# Editing a minibinder against an ADP-ribosylation factor 6-like protein

The starting design is a helical minibinder of 93 residues, modelled against an ADP-ribosylation factor 6-like protein from scallops (Pectinidae). Nothing here is measured: structures and outcomes alike are computed predictions.

Target sequence: MGMLSTKICGEEDVFLKLLMLGLDNAGKTTILYRIVQNEMVKTCPTAGFNVEMVTPCNGVNLSVWDVGGQRQLRPIWIHYISGTRGLIYVVDSSDRKRMPEAAEELFRILNSPDMSASCPLLVLANKTDMPNAMESSEIIDILNLQSVRKRKWLVQSCCAKTGKGVHEAVTELGRLVKEHKT

Starting binder: NEVAELRAEIRRAYARGEPVLRQLVNLVAHKAGVRYTVEEMEVIRELIINDPFLDEMLRLLLEYRIDELKARFRRFVEEHREEIEERVRRRRQ

Folding the sequences together gives this model.
């Protein structure tokens, strides 16, 4: 039976699962807030599905699963992977010290048997407003994204505090997810 | 103790209003193939956060005992059905 919400989901709407991961303090919760604030939120009348649902300007209905990034929580990340149509990986562009840790966790997820080889990857380089924040080229290098050959990926700089770059990133990911309908 | 560490982190997140428990319970309900209203899920989370079932749920997740997790989750909700219905009714009033 139906979930109560601010809006009624249309029967023809298909929601594609996006999974948002990243280390603790990367800014995932703030990014989710900006995604929800900037997009129309729909809920399905069917019960049991309690995730953030958005419709970006590109017409793709997205269900965003924000999973905590604390070290103690990472062992359960694998349980969220199945059915993921797009992966959002949030990194703190100002924290070079933790980038090797972020890279290790990213590749553990990408190499999971449950992660579709064709699932597109969006890296959100958050906190670009901070002093000495890494450029996108440096992030690509440190995360070793050039080694990712069969999966579409992109890096989008953003500042979750102001919302800069967040809408653009979600729009581009929605486009990539749409291209991988099968 | 890995379960105790995970429980402690989940409780800290819950106290801070972070959505860790919400996302975890949504995941388990989805795997179990059961659907509840938003209000029912809120009550279910309130019951789980301080119940010994939290530890059992985490243990089953860490041990990859998913079929058992599904059955135990369904049983937990059924055992608390009257309490869930009562709390949901109070919220609507």
């Amino acid at each position: 039976m139906g979930m109560l919400s601010t809006k009624i989901c249309g029967e023809e709407d298909v929601f594609l699962k996006l999974l948002m991961l990243g280390l603790d303090n990367a800014g995932k919760t703030t990014i989710l807030y900006r995604i929800v604030q900037n997009e129309m939120v729909k809920t399905c009348p069917t019960a049991g599905f309690n995730v953030e649902m958005v419709t970006p300007c590109n017409g793709v209905n997205l269900s965003v699963w924000d999973v905590g990034g604390q070290r103690q929580l990472r062992p359960i990340w694998i349980h969220y992977i199945s059915g993921t149509r797009g992966l959002i990986y949030v990194v703190d562009s100002s924290d070079r010290k933790r980038m090797p840790e972020a890279a290790e966790e990213l590749f553990r997820i990408l190499n999971s048997p449950d992660m579709s080889a064709s699932c597109p990857l969006l890296v959100l380089a958050n906190k670009t407003d901070m002093p000495n924040a890494m450029e996108s080229s440096e992030i690509i290098d440190i995360l070793n994204l050039q080694s990712v050959r069969k999966r579409k990926w992109l890096v989008q700089s953003c500042c979750a505090k102001t919302g800069k770059g967040v809408h653009e990133a979600v729009t581009e990911l929605g486009r990539l997810v749409k291209e991988h309908k099968t | 103790n890995e379960v105790a560490e995970l429980r402690a982190e989940i409780r800290r997140a819950y106290a801070r209003g972070e959505p860790v428990l919400r996302q975890l319970v949504n995941l388990v309900a989805h795997k179990a193939g059961v659907r509840y209203t938003v209000e029912e899920m809120e009550v279910i989370r309130e019951l789980i956060i301080n119940d010994p079932f939290l530890d059992e749920m985490l243990r089953l997740l860490l041990e990859y005992r998913i079929d058992e997790l599904k059955a135990r989750f369904r049983r937990f909700v059924e055992e608390h059905r009257e309490e869930i219905e009562e709390r949901v009714r109070r919220r609507r009033q």

The binder's first helix rests against target Gln70 and Leu73. Its second runs past target Trp65, Asp66, Leu73, His79 and Tyr80, while its fourth helix and the following loop also reach His79. Each design is compared with the parent, the best design up to that point.

## Glu9 to Arg

Binder Glu9, in the first helix, lies against target Gln70 and Leu73. How should an Arg variant rank against the parent in predicted binding?

Result: Far below it. No reliable placement emerges for the binder. Losing the negative charge for a longer, positive side chain may be responsible.

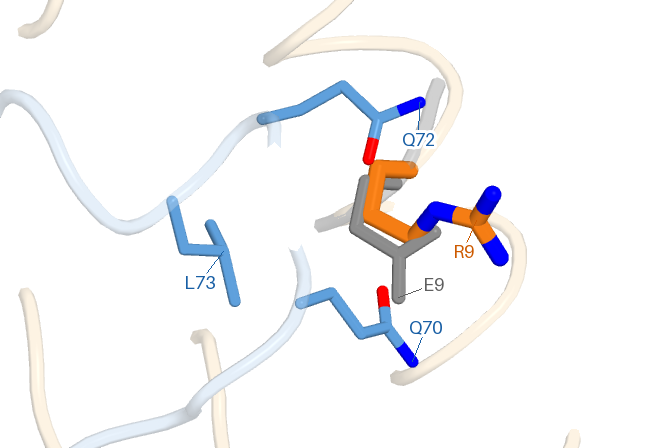
Glu9 to Arg near target Gln70, Gln72 and Leu73, with the old side chain gray, the new one orange and target residues blue. In every panel, a dashed line is a polar contact in that particular model; the text follows the consensus of the predictions, so the two can differ.

## Leu27 to Phe

Binder Leu27, in the second helix, sits against target His79 and Tyr80. Is Phe predicted to be beneficial, detrimental or neutral?

Result: Strongly detrimental. The binding arrangement becomes uncertain, perhaps because a rigid ring cannot fit a space that suits leucine.

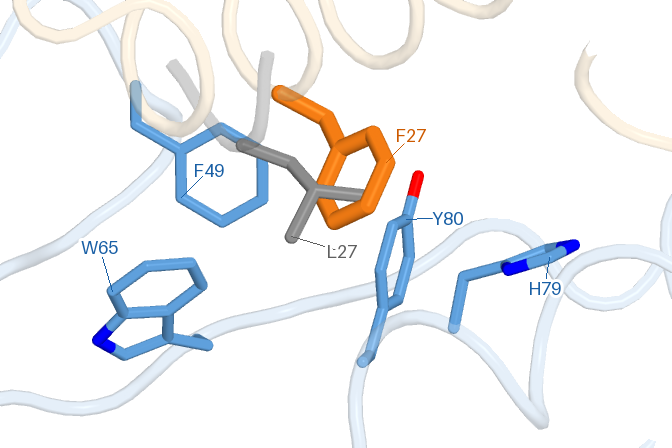
Leu27 to Phe, with target Phe49, Trp65, His79 and Tyr80.

## Leu27 to Glu

The same leucine, beside target His79 and Tyr80, becomes Glu. What happens to the modelled bound state?

Result: It is greatly destabilised, with no dependable docking. Burying a charge against these rings is probably costly, so the site seems to need both leucine's shape and its nonpolar character.

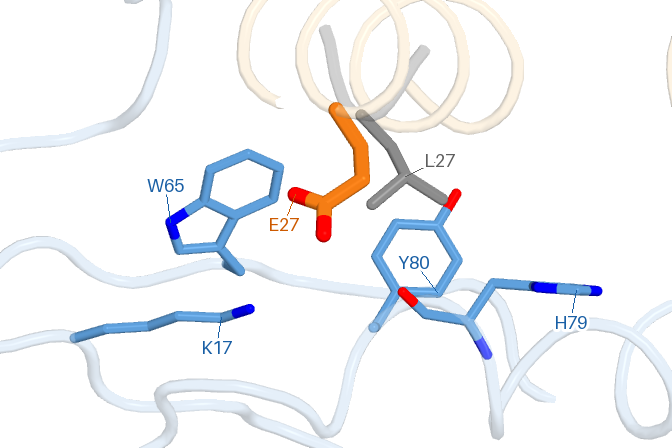
Leu27 to Glu, overlaid on the parent's pose, with target Lys17, Trp65, His79 and Tyr80.

## His30 to Met

Binder His30, in the second helix, has no lasting contact with the target. Might a Met variant be expected to bind more poorly?

Result: No; it should bind far better, and it becomes the parent. The binder repositions and Met30 meets target Phe49. A flexible, nonpolar chain probably covers this aromatic ring better than histidine can.

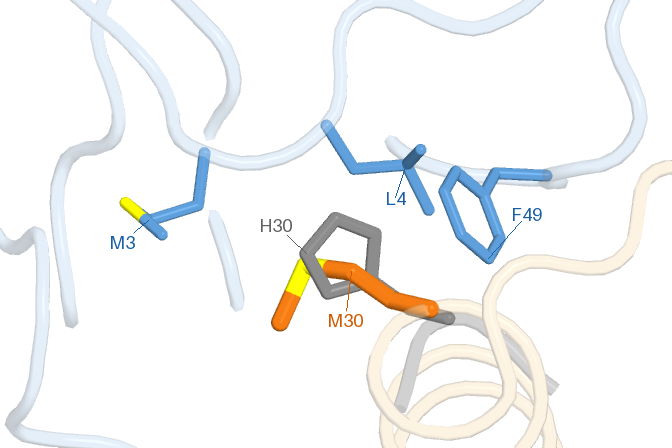
His30 to Met, with target Met3, Leu4 and Phe49.

## Glu9 to Ile

Binder Glu9 still touches target Gln70 and Leu73. Where should an Ile variant rank in predicted binding?

Result: Below the parent. Ile9 keeps Leu73 but trades Gln70 for Gln72. The binder moves, gaining some contacts while its Gln23 and Asn26 leave target Trp65 and its Leu24 loses a backbone hydrogen bond to target Tyr80. A nonpolar residue may suit this glutamine-lined spot less well.

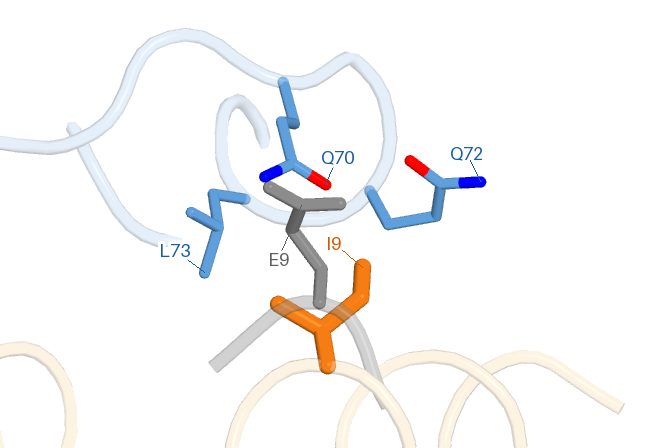
Glu9 to Ile, with target Gln70, Gln72 and Leu73.

## Leu61 to Ser

Binder Leu61, in the fourth helix, leans on target His79 and hydrogen-bonds to it through its backbone. Which predicted label fits Ser: beneficial, detrimental or neutral?

Result: Detrimental, by a wide margin. The binder's position is no longer well defined. Serine could offer the same backbone bond, which suggests that leucine's side chain matters too.

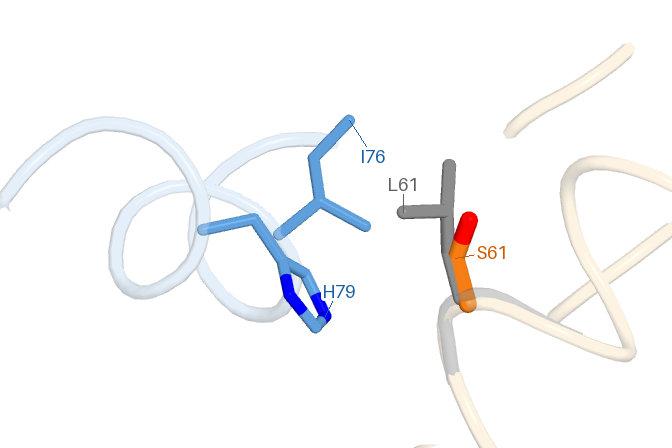
Leu61 to Ser, overlaid on the parent's pose, with target Ile76 and His79.

## Gln23 to Asn

Binder Gln23, in the second helix, contacts target Trp65 and Val67. How does Asn affect the modelled bound state?

Result: It is stabilised, and this design becomes the parent. Asn23 keeps Trp65, gives up Val67 and hydrogen-bonds to the backbone of target Asp66. The shorter side chain seems to hold its amide at a better distance from that strand.

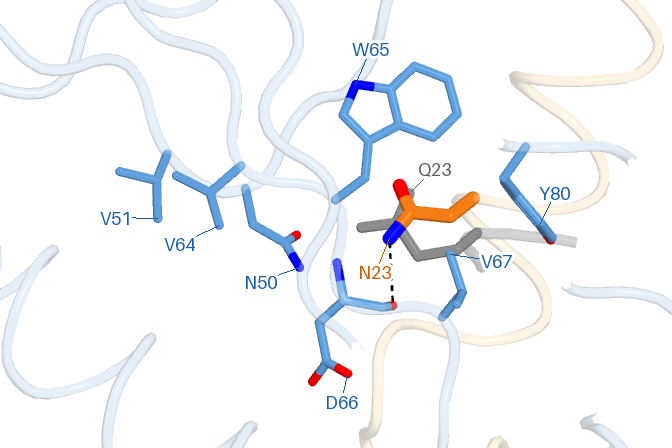
Gln23 to Asn, with target residues including Trp65, Asp66 and Val67.

## Glu9 to Arg, with Met30 and Asn23

In this parent, binder Glu9 again lies against target Gln70 and Leu73. Would poorer binding be expected with Arg?

Result: Yes, much poorer binding is expected. Arg9 touches the same residues, but the binder sits differently. Its Lys31 gains target His79, while its Pro19, Arg22 and Asn23 lose packing against target Asp66, Asn50 and Trp65, respectively. The cost may lie in disturbing the second helix.

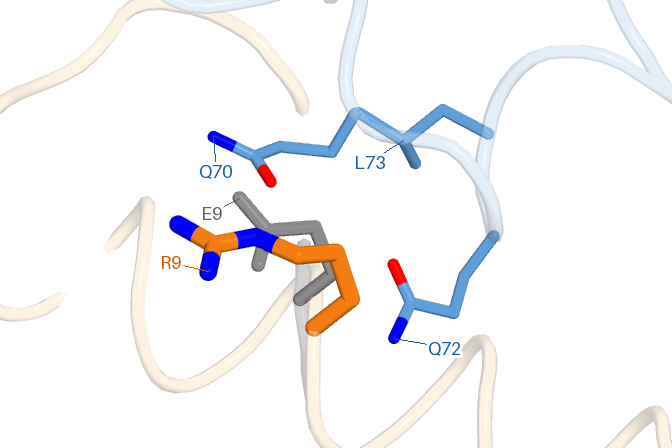
Glu9 to Arg, with target Gln70, Gln72 and Leu73.

## Leu6 to Phe

Binder Leu6, in the first helix, nestles against target Leu73 and Ile76. How should a Phe variant rank in predicted binding?

Result: Well below the parent. Phe6 keeps both partners, but the binder is displaced: its Ile66 reaches target His79 and its Pro19 leaves target Asp66. The ring may be too bulky for this hydrophobic patch.

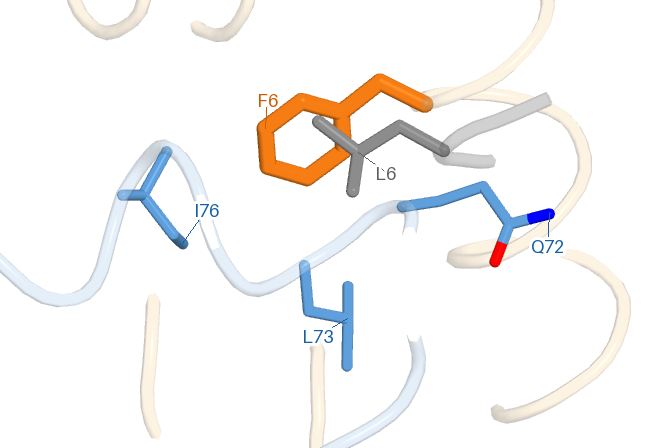
Leu6 to Phe, with target Gln72, Leu73 and Ile76.

## Pro19 to Ala

Binder Pro19, early in the second helix, touches target Asn50 and Asp66. Is Ala expected to be beneficial, detrimental or neutral?

Result: Roughly neutral, so the parent stays. Ala19 makes no consistent target contact, suggesting that proline's contacts contribute little.

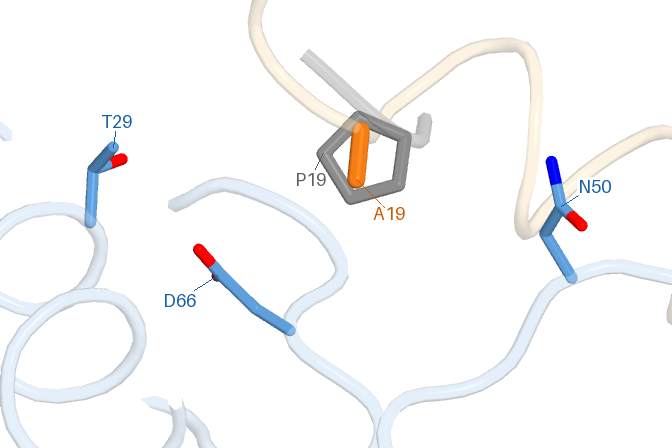
Pro19 to Ala, with target Thr29, Asn50 and Asp66.

## Glu9 to Met

Binder Glu9, beside target Gln70 and Leu73, becomes Met. What is the predicted impact on the bound state?

Result: It is destabilised. Met9 keeps both neighbours and adds target Gln72, but the binder resettles. Among other gains and losses, its Asn23 and Asn26 leave target Trp65. With Arg, Ile and Met all faring worse, the acidic group seems useful, although no salt bridge accounts for it.

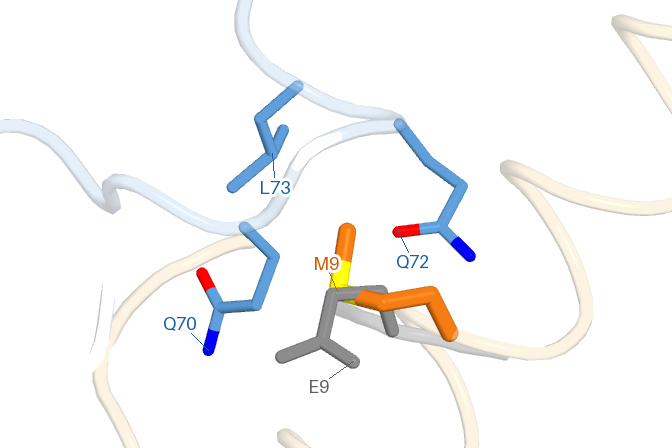
Glu9 to Met, with target Gln70, Gln72 and Leu73.

## Leu61 to Ile

Binder Leu61 meets target His79 through both packing and a backbone hydrogen bond. Might an Ile variant be expected to bind more poorly?

Result: Yes, weaker binding is predicted. Ile61 keeps both interactions and adds target Ile76, so the contacts do not explain the drop. Branching close to the backbone may suit the helix less well.

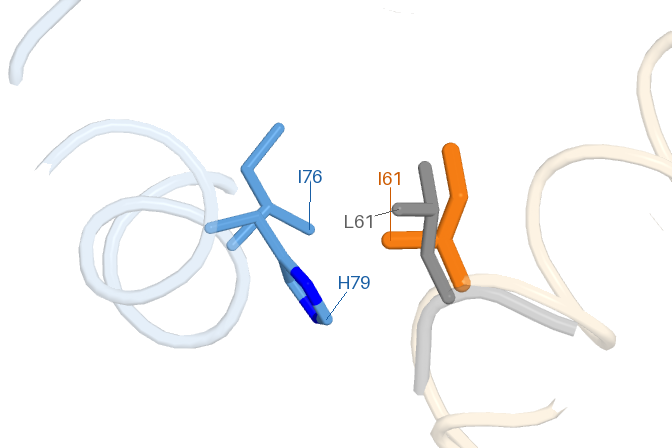
Leu61 to Ile, with target Ile76 and His79.

## Tyr64 to His

Binder Tyr64, in the loop after the fourth helix, rests on target Ile78 and His79. Where should a His variant rank in predicted binding?

Result: Above the parent, which it replaces. His64 keeps only His79. The smaller ring may fit more comfortably, though the contacts alone give no reason for the gain.

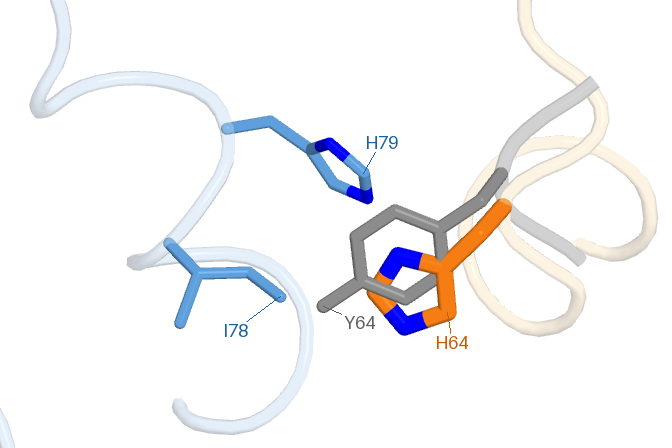
Tyr64 to His, with target Ile78 and His79.

## Asn23 to Gln

Binder Asn23 touches target Trp65 and hydrogen-bonds to the backbone of target Asp66. Is returning to Gln predicted to be beneficial, detrimental or neutral?

Result: Detrimental. Gln23 regains target Val67 but loses the hydrogen bond, supporting the idea that the shorter amide fits better. Elsewhere, binder Leu6 gains target Gln72 and binder Ile10 loses target Leu73.

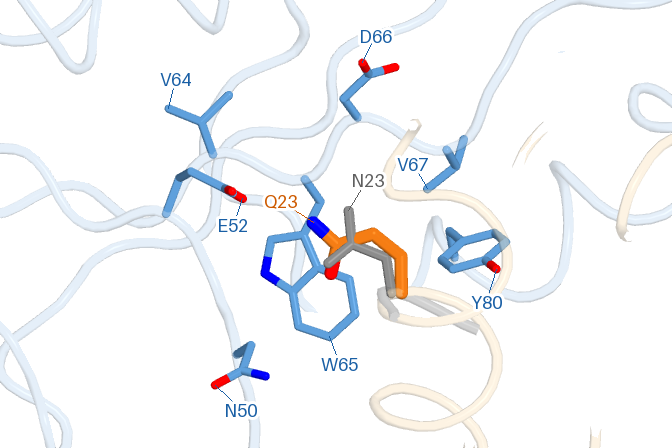
Asn23 to Gln, with target residues including Trp65, Asp66 and Val67.

## Lys31 to Phe

Binder Lys31, in the second helix, only grazes target His79. How does the modelled bound state respond to Phe?

Result: It is severely destabilised, and no trustworthy arrangement is found. So light a contact hardly explains this; the ring may crowd the area around His79.

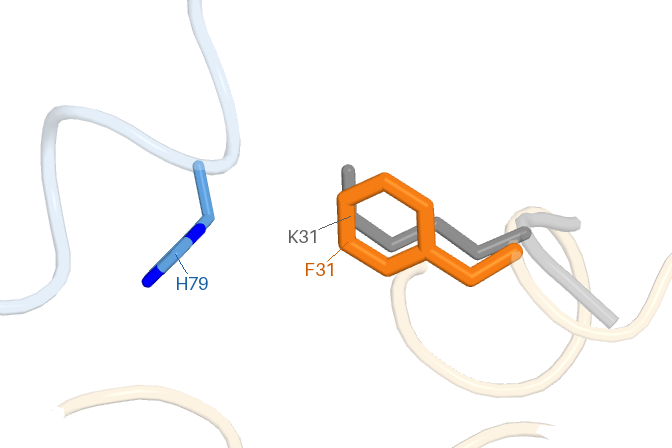
Lys31 to Phe, overlaid on the parent's pose, with target His79.

## Leu61 to Pro

Binder Leu61 retains its packing and backbone hydrogen bond with target His79. Should a Pro variant be expected to bind more poorly?

Result: Yes, it is predicted to bind far more poorly. Pro61 only brushes His79 and the hydrogen bond disappears. Binder His64 also leaves His79, while binder Leu60 moves against it. Proline probably distorts the helix, besides removing leucine's side chain.

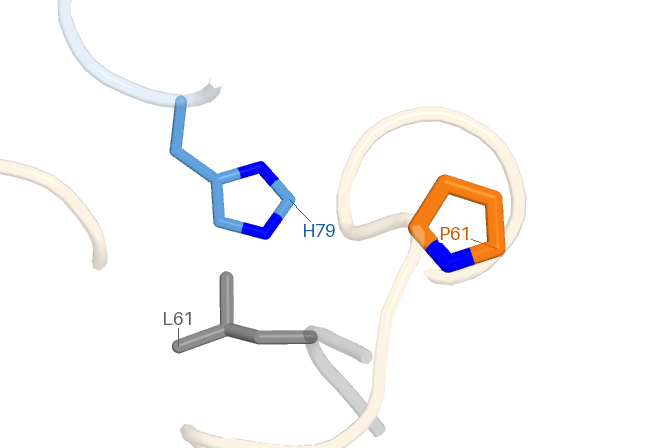
Leu61 to Pro, with the parent overlaid on the new pose and target His79 drawn.

## The final design

The best design carries His30 to Met, Gln23 to Asn and Tyr64 to His. It is predicted to bind far better than the start, with a confidently modelled interface.

Final binder: NEVAELRAEIRRAYARGEPVLRNLVNLVAMKAGVRYTVEEMEVIRELIINDPFLDEMLRLLLEHRIDELKARFRRFVEEHREEIEERVRRRRQ

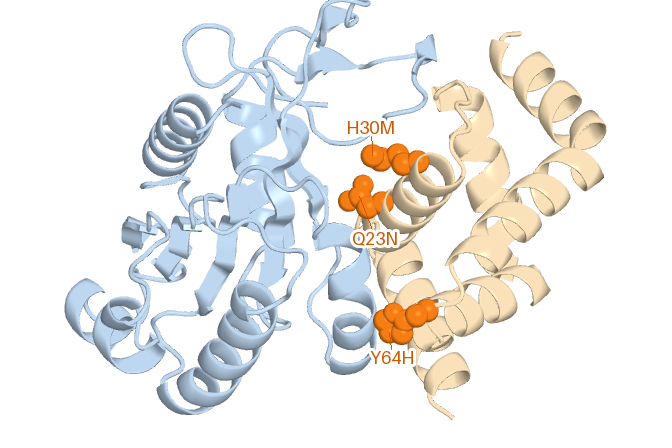
The final complex, with the target pale blue, the binder pale orange and the changed side chains as orange spheres.

## What does this target want from a binder?

The predictions favor a second helix with flexible, nonpolar Met30 against target Phe49 and Trp65, a short amide at Asn23 bonding to the target's Asp66 backbone, and Leu27 against target His79 and Tyr80. Around His79, they also favor binder Leu61 and the compact ring of His64. In the first helix, they prefer Leu6 on target Leu73 and Ile76, and acidic Glu9 beside target Gln70.

Binder Pro19 appears replaceable by Ala. The final model also shows a salt bridge from binder Arg22 to target Glu52, and backbone hydrogen bonds from binder Tyr36 and Val38 to target Gly48 and Pro45, though no edit tests these.

The predictions argue against Phe at binder positions 6, 27 and 31, Glu at 27, Arg, Ile or Met at 9, and Ser, Ile or Pro at 61. Touching more target residues does not by itself improve predicted binding.